FliJ is a small helical protein of the bacterial flagellar export machinery, and the version targeted here comes from Burkholderiales. The binding site runs along its helices, mixing aromatic and aliphatic side chains with charged ones.

Target sequence: MADLRGILLAIDLATRQRDEYAKTVARAQRTVLHAQSQMDALTGYAGETDQRWLGAGASQLSVELMRHHYQFMDRLQAAIALQTQAIANAQRQVELVTKTLLQAEHRLAGLKQVLASRQLTALKQQQLREQRLTDEMASIMHARRQAASLIGESP

Starting binder sequence: MSIEEKFKELVEIFQSSSDSEDSASDISRAKKIEEELEYEAENDDWSEEEKFKVFIFRFFIPLMATGASPEILRVLLEFLAELVEER

The two are predicted to dock like this:
């Protein structure tokens, strides 16, 4: 039973470490979602601007307004390119921390396999001890009945 | 405040807010100014250029409120500052 205590402590530590990595993965995933939400806003603004100022009425706009519209769209496309890179960076971070979590999960699974093996061995040894005690008691009672019938010890 | 002064104040609010950690009151003030400009644009004889400026500033409120990166805000704010100073 002392060897089971050691493996149980190791499992507890590995579980806590795995849980910390899981929290890190969750945080990294939220960063991806936040960056994607900001991309949706940028692309939505690009679409609204095109719809408002490039539709069927574009030929009726001044040259100055058309120039400002295309300048804004150029700047918005630059912002979208920056956000595309931010999303890619956040996704790479999720990939890296997920690999660390998987390693922690493999360590924990291995420790649980060791525990299961030691528990099975301990159970088999307990069953062997119980069988030997049962056999010994039956042998003693058999010998006592033989001795009693040979001597005639009743009253 | 004149129309031009309102546009210049919006640029100043966004520029200082992008450098600041405490932006909630600045965003609220910017939203109020933008709403005043949008109301005036719908009810007065504004040029299409002035309507375009109000439309562009409308997009900056939610970008600031959602915490868009300083790099993105800088790219867009430089354009807005140039736009407001033209004519």
């Amino acid at each position: 039973m002392a060897d089971l205590r050691g493996i149980l402590l190791a499992i507890d530590l590995a579980t806590r470490q795995r849980d910390e990595y899981a929290k890190t993965v969750a945080r990294a995933q939220r960063t991806v979602l936040h960056a994607q939400s900001q991309m949706d806003a940028l692309t939505g603004y690009a679409g609204e601007t095109d719809q408002r100022w490039l539709g069927a009425g574009a030929s009726q706009l001044s040259v100055e307004l058309m120039r400002h519209h295309y300048q804004f769209m150029d700047r918005l496309q630059a912002a979208i390119a920056l956000q595309t890179q931010a999303i890619a960076n956040a996704q790479r971070q999720v990939e890296l921390v997920t690999k660390t979590l998987l390693q922690a999960e493999h360590r924990l699974a291995g420790l649980k396999q060791v525990l299961a093996s030691r528990q099975l061995t301990a159970l088999k040894q307990q069953q062997l001890r119980e069988q030997r005690l049962t056999d010994e008691m039956a042998s003693i009672m058999h010998a006592r009945r033989q001795a009693a019938s040979l001597i005639g010890e009743s009253p | 405040m004149s129309i031009e002064e309102k546009f210049k104040e919006l640029v100043e609010i966004f520029q200082s807010s992008s450098d600041s950690e405490d932006s909630a009151s600045d965003i609220s003030r910017a939203k109020k100014i933008e709403e005043e400009l949008e109301y005036e644009a719908e009810n007065d004889d504004w040029s299409e250029e002035e309507k375009f400026k109000v439309f562009i500033f409308r997009f900056f409120i939610p970008l600031m409120a959602t915490g868009a990166s300083p790099e993105i805000l800088r790219v867009l704010l430089e354009f807005l500052a140039e736009l407001v100073e033209e004519r």

The 87-residue minibinder meets FliJ mainly through its helices 3 and 4. All structures and binding effects here are model predictions, so experiments could tell a different story. Each variant adds mutations to the baseline, the best binder so far, and is compared with it.

## Aspartates along helix 3

What does E49D+F52D+I56D do? Predicted binding is far weaker, and the model cannot place the binder reliably. In the baseline, binder Glu49 hydrogen-bonds to target His68, Phe52 nestles among target Trp53, Leu65, His68 and His69, and Ile56 meets target Phe72. Burying carboxylates on this largely nonpolar surface is probably costly.

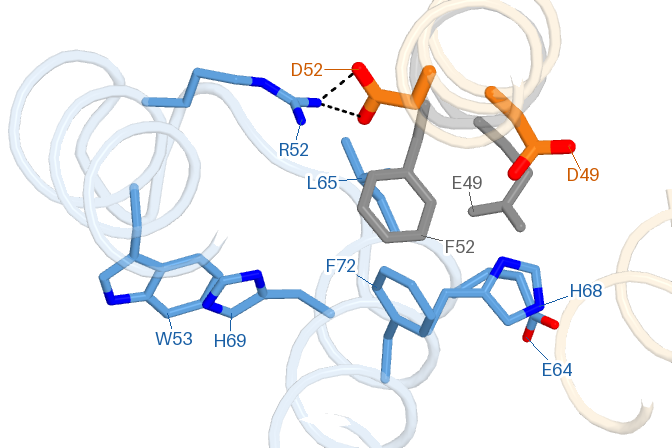
F52D and E49D near target Trp53, Leu65 and His68, with old side chains gray, new ones orange and target residues blue. These views use one predicted model apiece and draw its polar contacts as dashes; the description keeps to bonds found in a majority of the models.

## Rearranging the rings

How does F52L+F59M+L63Y, all in helix 3, fare? It scores far below the baseline, with no dependable binding mode. The binder gives up the Phe52 ring and the Phe59 ring, which lay against target Tyr45, Glu48 and Phe72. Tyrosine also adds bulk where Leu63 met target Leu42 and Tyr45. Staying mostly hydrophobic is apparently not enough.

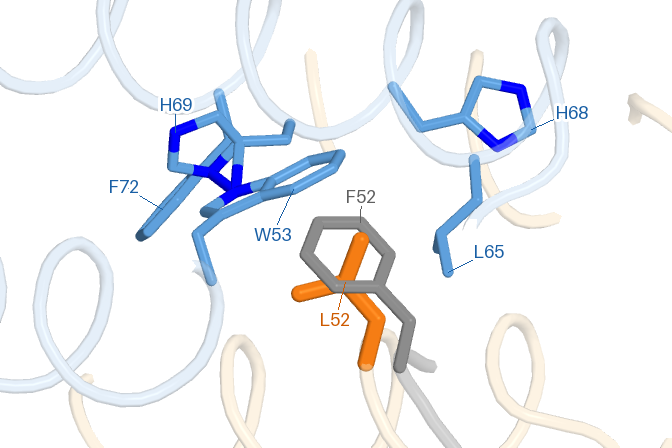
F52L beside target Trp53, Leu65, His68, His69 and Phe72.

## A proline in helix 4

What about F52L+L63F+L76P+E86Q? This is a large predicted loss, and the pose becomes uncertain. Proline may distort helix 4 where binder Leu76 rested on target Arg75, Leu76 and Ala79. In the binder's tail, glutamine lacks the charge that paired Glu86 with target Arg67. The helix 3 substitutions could contribute too.

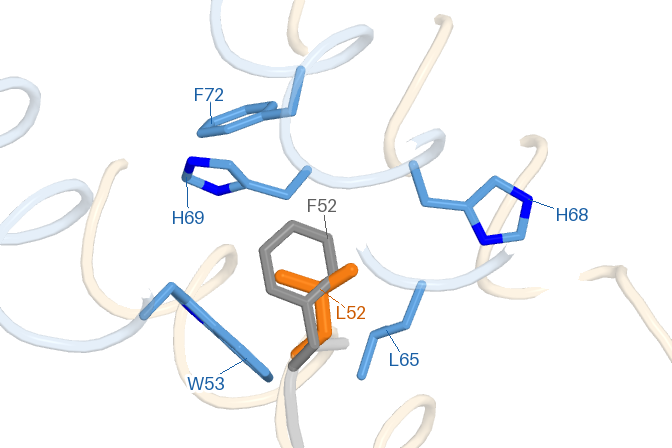
F52L with target Trp53, Leu65, His68 and their neighbors.

## Valine at position 55

Does E48S+F55V+E82L help? It is expected to reduce affinity sharply, and no trustworthy pose emerges. Binder Glu48 touched target Trp53, while Phe55 spanned target Glu48, Thr49, Arg52 and Trp53, a stretch valine is probably too short to cover. On helix 4, leucine cannot reproduce the salt bridge from binder Glu82 to target Arg75.

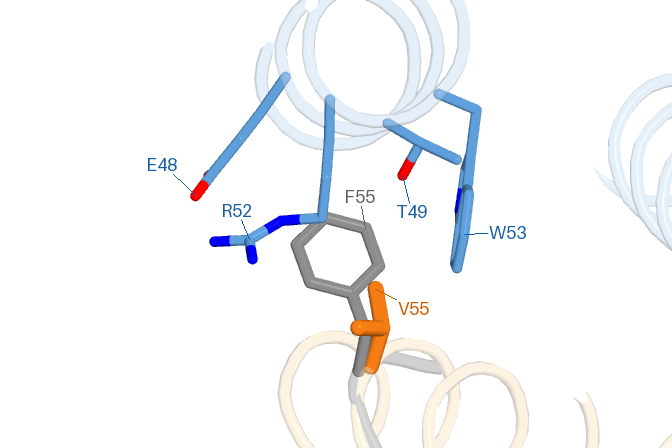
F55V facing target Glu48, Thr49, Arg52 and Trp53.

## Glycine at position 79

What happens with L63M+E78V+F79G? Predicted binding is weaker. On helix 4, binder Phe79 lay across target Gln71, Phe72 and Arg75, a surface glycine only grazes. Binder Val78 now leans on target Arg75, and Met63 trades target Tyr45 for Gln38. The missing ring is a plausible cause, though it is not tested alone.

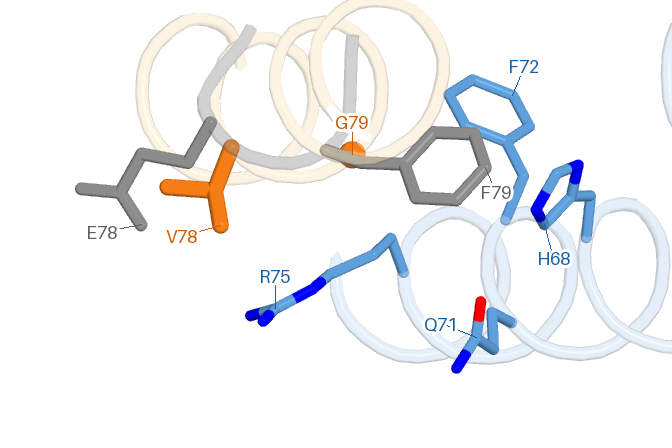
F79G and E78V near target Gln71, Phe72 and Arg75.

## The edge of the interface

Is E48F+K51S+R87K useful? It is predicted to be harmful, with the binder's placement in doubt. Early in helix 3, binder Glu48 rested on target Trp53 and Lys51 just brushed it, while the terminal Arg87 had no lasting contact. Such modest contacts do not explain the loss.

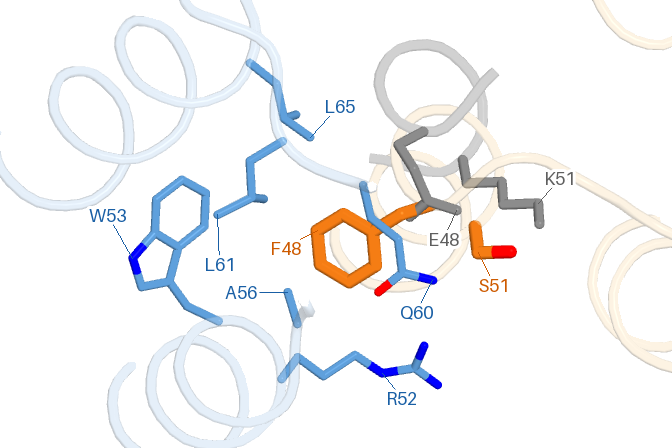
E48F and K51S near target Arg52, Trp53, Leu61 and Leu65.

## Arginine at position 56

How does I56R+R58Y+E86T compare? It falls far below the baseline in predicted binding and yields no reliable pose. Arginine puts a long, charged side chain where binder Ile56 met target Phe72, probably a poor match. Threonine removes the charge that binder Glu86 offered target Arg67, whereas Arg58 had only skimmed target Glu48.

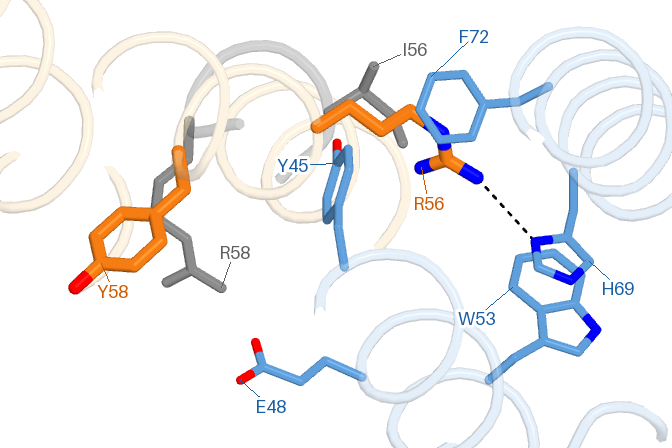
I56R and R58Y near target Tyr45, Glu48 and Phe72.

## Shorter acids and a moved ring

What comes of E48D+F52L+E78D+E82F? The result is a predicted loss. Binder Leu52 keeps target Trp53 and Leu65 but misses His68 and His69, suggesting that it underfills the site. Binder Asp48 moves from target Trp53 to Leu65, and Asp78 makes no lasting contact. Binder Phe82 forfeits the salt bridge to target Arg75 and only grazes Gln71.

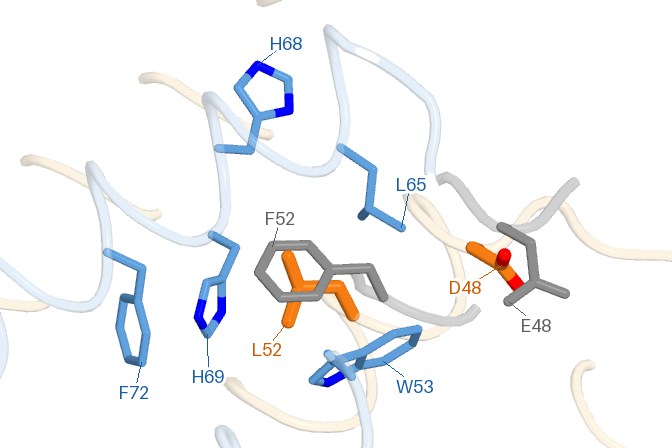
F52L and E48D beside target Trp53, Leu65, His68 and His69.

## Adding hydroxyls

Can F52T+I56L+F59Y+E86T improve matters? Predicted binding is much weaker, and the pose is unresolved. Threonines replace both the broad ring of binder Phe52 and the Glu86 charge that faced target Arg67. Binder positions 56 and 59, which both touched target Phe72, change shape as well, so the cause cannot be singled out.

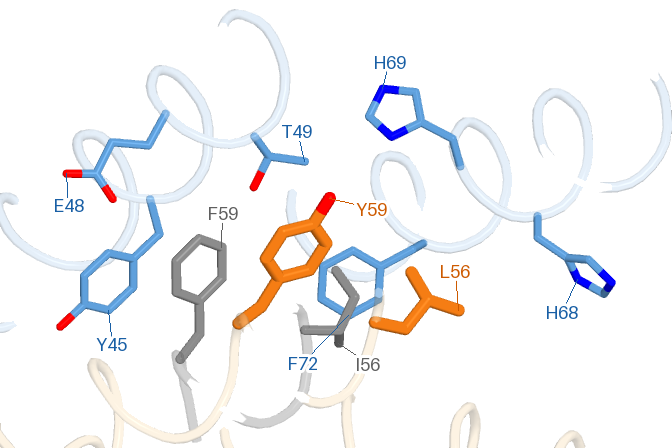
F59Y and I56L near target Tyr45, Glu48 and Phe72.

## Polar replacements for phenylalanine

What does F52S+F55H+E86K bring? It is expected to reduce affinity, and the binder shifts position. Binder Ser52 and His55 both leave target Trp53, settling near Leu65, while binder Ile56 loses target Phe72. Binder Lys86 now faces the like charge of target Arg67. Lost aromatic packing and repulsion probably both matter.

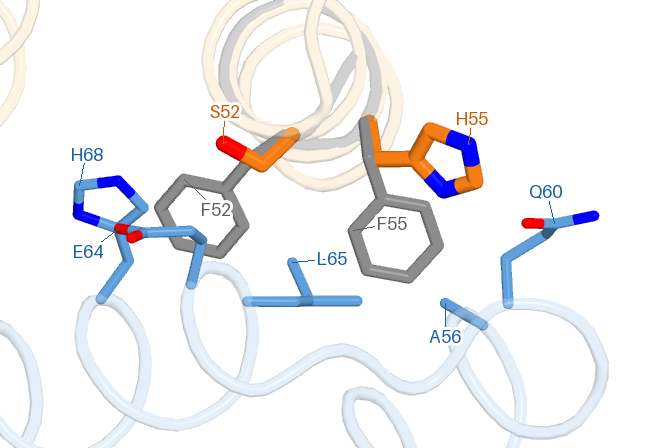
F52S and F55H near target Glu64, Leu65 and His68, with the old binder laid onto the new pose.

## Changing charges

How does E49R+I72E+E86K perform? It scores far below the baseline, without a convincing pose. On helix 4, binder Ile72 sat against target Ala79, Leu82 and Gln83, a mostly nonpolar spot likely to disfavor glutamate. The other mutations reverse the charges of binder Glu49 and Glu86, both hydrogen-bond partners of target His68.

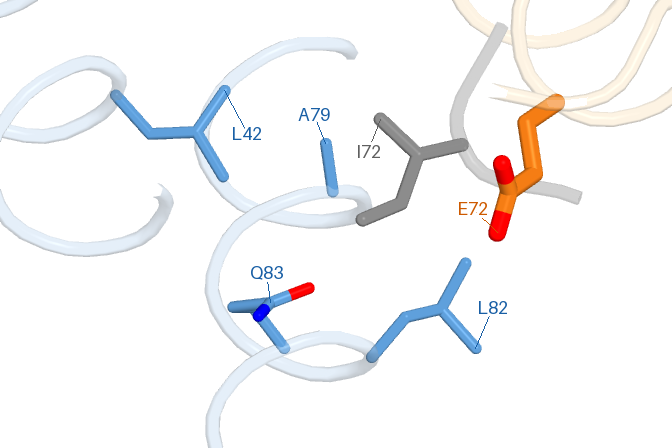
I72E near target Ala79, Leu82 and Gln83, with the variant laid onto the earlier design's pose.

## Tryptophan at position 55

What is the effect of F55W+I56V+V75L? It is a predicted gain, and all three mutations enter the baseline. Binder Trp55 keeps the old ring's partners, extends to target Tyr45, and hydrogen-bonds to Tyr45 and Thr49. Binder Val56 still meets target Phe72. On helix 4, Leu75 reaches past target Arg75 to Ala78 and Ala79. The wider coverage probably helps, although the credit cannot be divided.

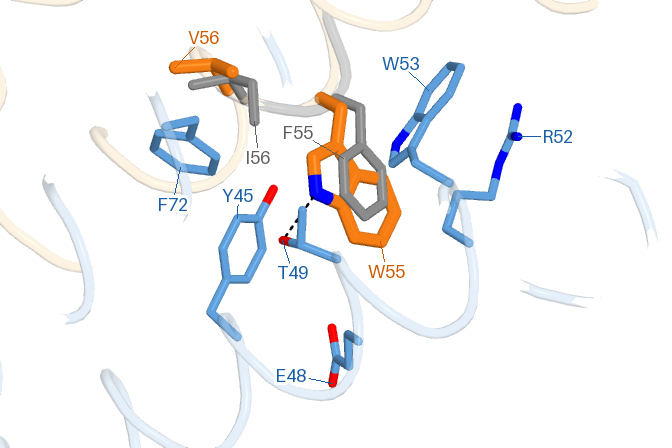
F55W and I56V with target Tyr45, Thr49, Trp53 and Phe72.

## A proline in helix 3

Does E48K+R58P+L76A+E78A add anything? It is predicted to be very harmful, leaving no clear pose. Binder Arg58 and Glu78 hardly touched the target, but proline at 58 may disrupt helix 3 itself. The variant also reverses the binder's charge beside target Trp53 and trims binder Leu76, which rested on target Arg75.

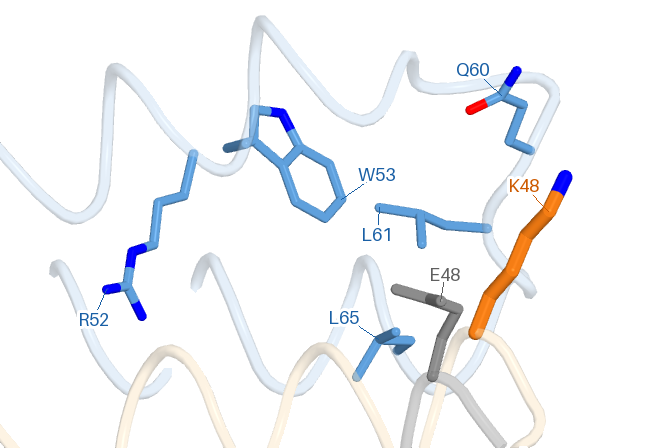
E48K near target Arg52, Trp53, Leu61 and Leu65.

## Leucines for phenylalanines

What about E48T+F52L+F59L? Predicted binding drops steeply, and the model finds no reliable placement. In this baseline, binder Phe52 also reaches target Phe72, while Phe59 lies on target Leu42, Tyr45 and Leu76. Removing both rings, along with binder Glu48 next to target Trp53, may leave too little packing.

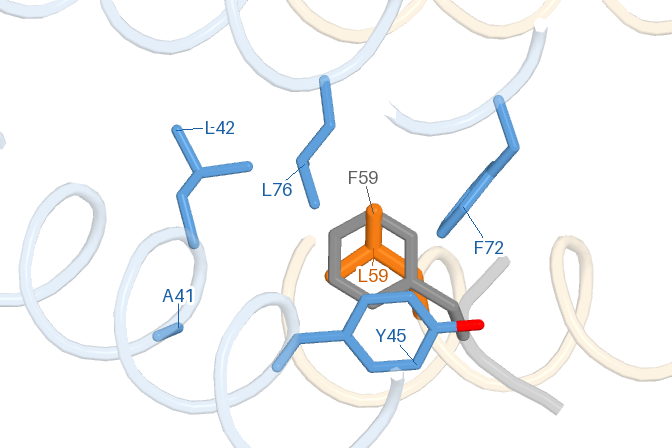
F59L among target Leu42, Tyr45, Phe72 and Leu76.

## Isoleucine and arginine in helix 3

How does W46N+F59I+P62R turn out? It is expected to enhance affinity and becomes the baseline. Binder Ile59 fits against target Tyr45 and Phe72, so this position can do without a ring. Binder Arg62 lies on target Tyr45, where Pro62 no longer had steady contact, and removing proline may also steady the helix. Binder Leu63 regains target Leu42, though Trp55 loses its packing on target Tyr45. The binder's loop position 46 stays off the interface.

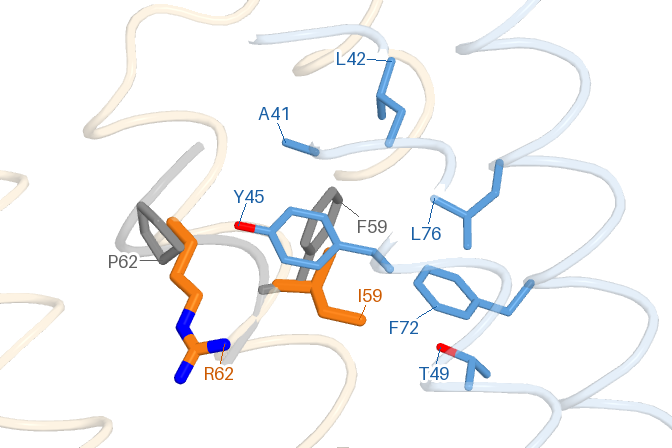
F59I and P62R near target Leu42, Tyr45 and Phe72.

## Phenylalanine at position 63

What does R62V+L63F+L83I change? It is predicted to be harmless but no improvement, so the baseline stays. Binder Val62 still touches target Tyr45, and Ile83 still touches target His68. Binder Phe63 spreads to target Gln38 and Ala41, while Thr66 loses a backbone hydrogen bond with target Gln38. These changes may cancel out.

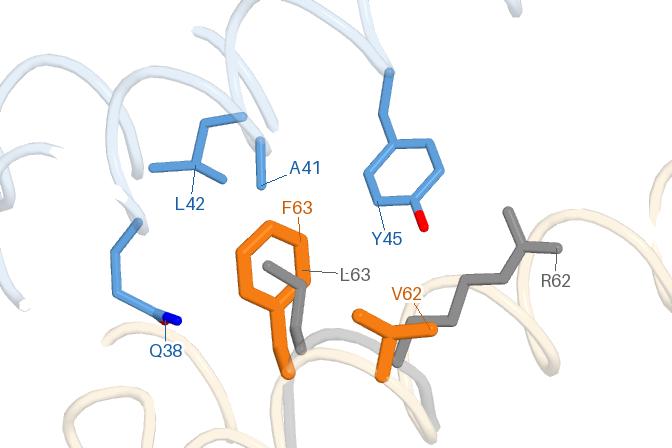
L63F and R62V beside target Gln38, Ala41, Leu42 and Tyr45.

## Tyrosine at position 52

Is F52Y+L63K+L76F favorable? Predicted binding is far weaker. Binder Tyr52 keeps its partners and adds a hydrogen bond to target His69, Lys63 bonds to the backbone of target Gln38, and Phe76 covers more target surface. Binder Thr66 loses its backbone hydrogen bond with target His34, but the contacts hardly explain so large a loss. Crowding, or burying lysine against target Leu42, may be responsible.

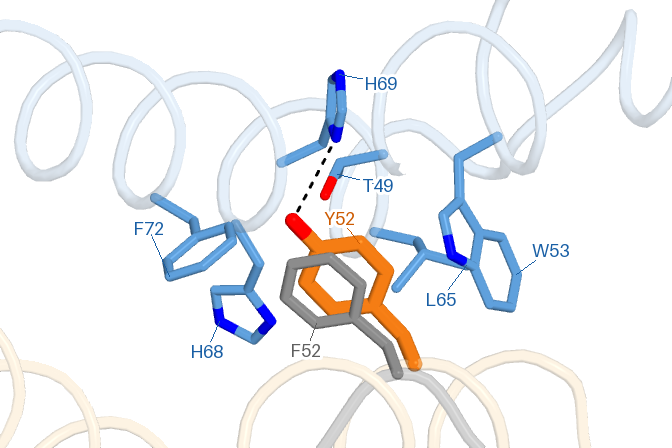
F52Y among target Trp53, Leu65, His68, His69 and Phe72.

## Valine at position 59

What follows from I3A+F7R+I59V+E71Q? It scores above the baseline in predicted binding and is kept. Binder Val59 holds target Tyr45 and Phe72, as isoleucine did. Binder Trp55 regains packing on target Tyr45 at the expense of Thr49, and binder Glu48 now hydrogen-bonds to target Trp53. Binder Gln71 still only brushes target Leu82, and the helix 1 mutations lie off the interface, so the source of the gain is unclear.

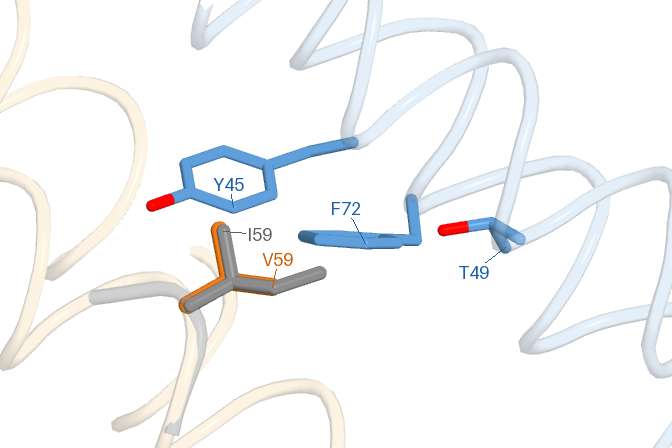
I59V beside target Tyr45, Thr49 and Phe72.

## What FliJ wants from a binder

That last variant is the best overall. It carries I3A+F7R+W46N+F55W+I56V+F59V+P62R+E71Q+V75L and scores far above the starting design in predicted binding, with a confidently modelled interface.

Final binder sequence: MSAEEKRKELVEIFQSSSDSEDSASDISRAKKIEEELEYEAENDDNSEEEKFKVWVFRVFIRLMATGASPQILRLLLEFLAELVEER

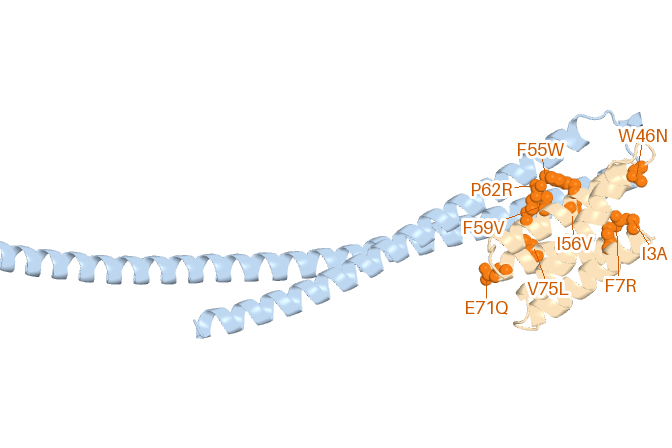
The final complex, with the target pale blue, the binder pale orange and side chains that differ from the start shown as orange spheres.

Because mutations always came in groups, preferences at single positions are inferences. On binder helix 3, the predictions favor Phe52 amid target Trp53, Leu65, His68, His69 and Phe72. Every variant that replaced it was a predicted loss, even with tyrosine. They also favor Trp55, which combines broad packing with a hydrogen bond to target Thr49. Compact, branched side chains suit binder position 56 against target Phe72 and position 59 against Tyr45 and Phe72. Binder position 62 accepts arginine or valine, and 63 leucine or phenylalanine, near target Tyr45.

On binder helix 4, the predictions favor nonpolar Ile72 and Leu75 over target Ala79, Leu76 against target Arg75, and the Phe79 ring across target Gln71, Phe72 and Arg75. They favor keeping the binder's surrounding glutamates: Glu48 for target Trp53, Glu49 for His68, Glu78 and Glu82 for Arg75, and Glu86 for Arg67.

The changes to avoid, by these predictions, are charges on the nonpolar patches, reversed charges at the rim, new prolines in the binding helices, and smaller side chains at binder positions 52, 55 and 79.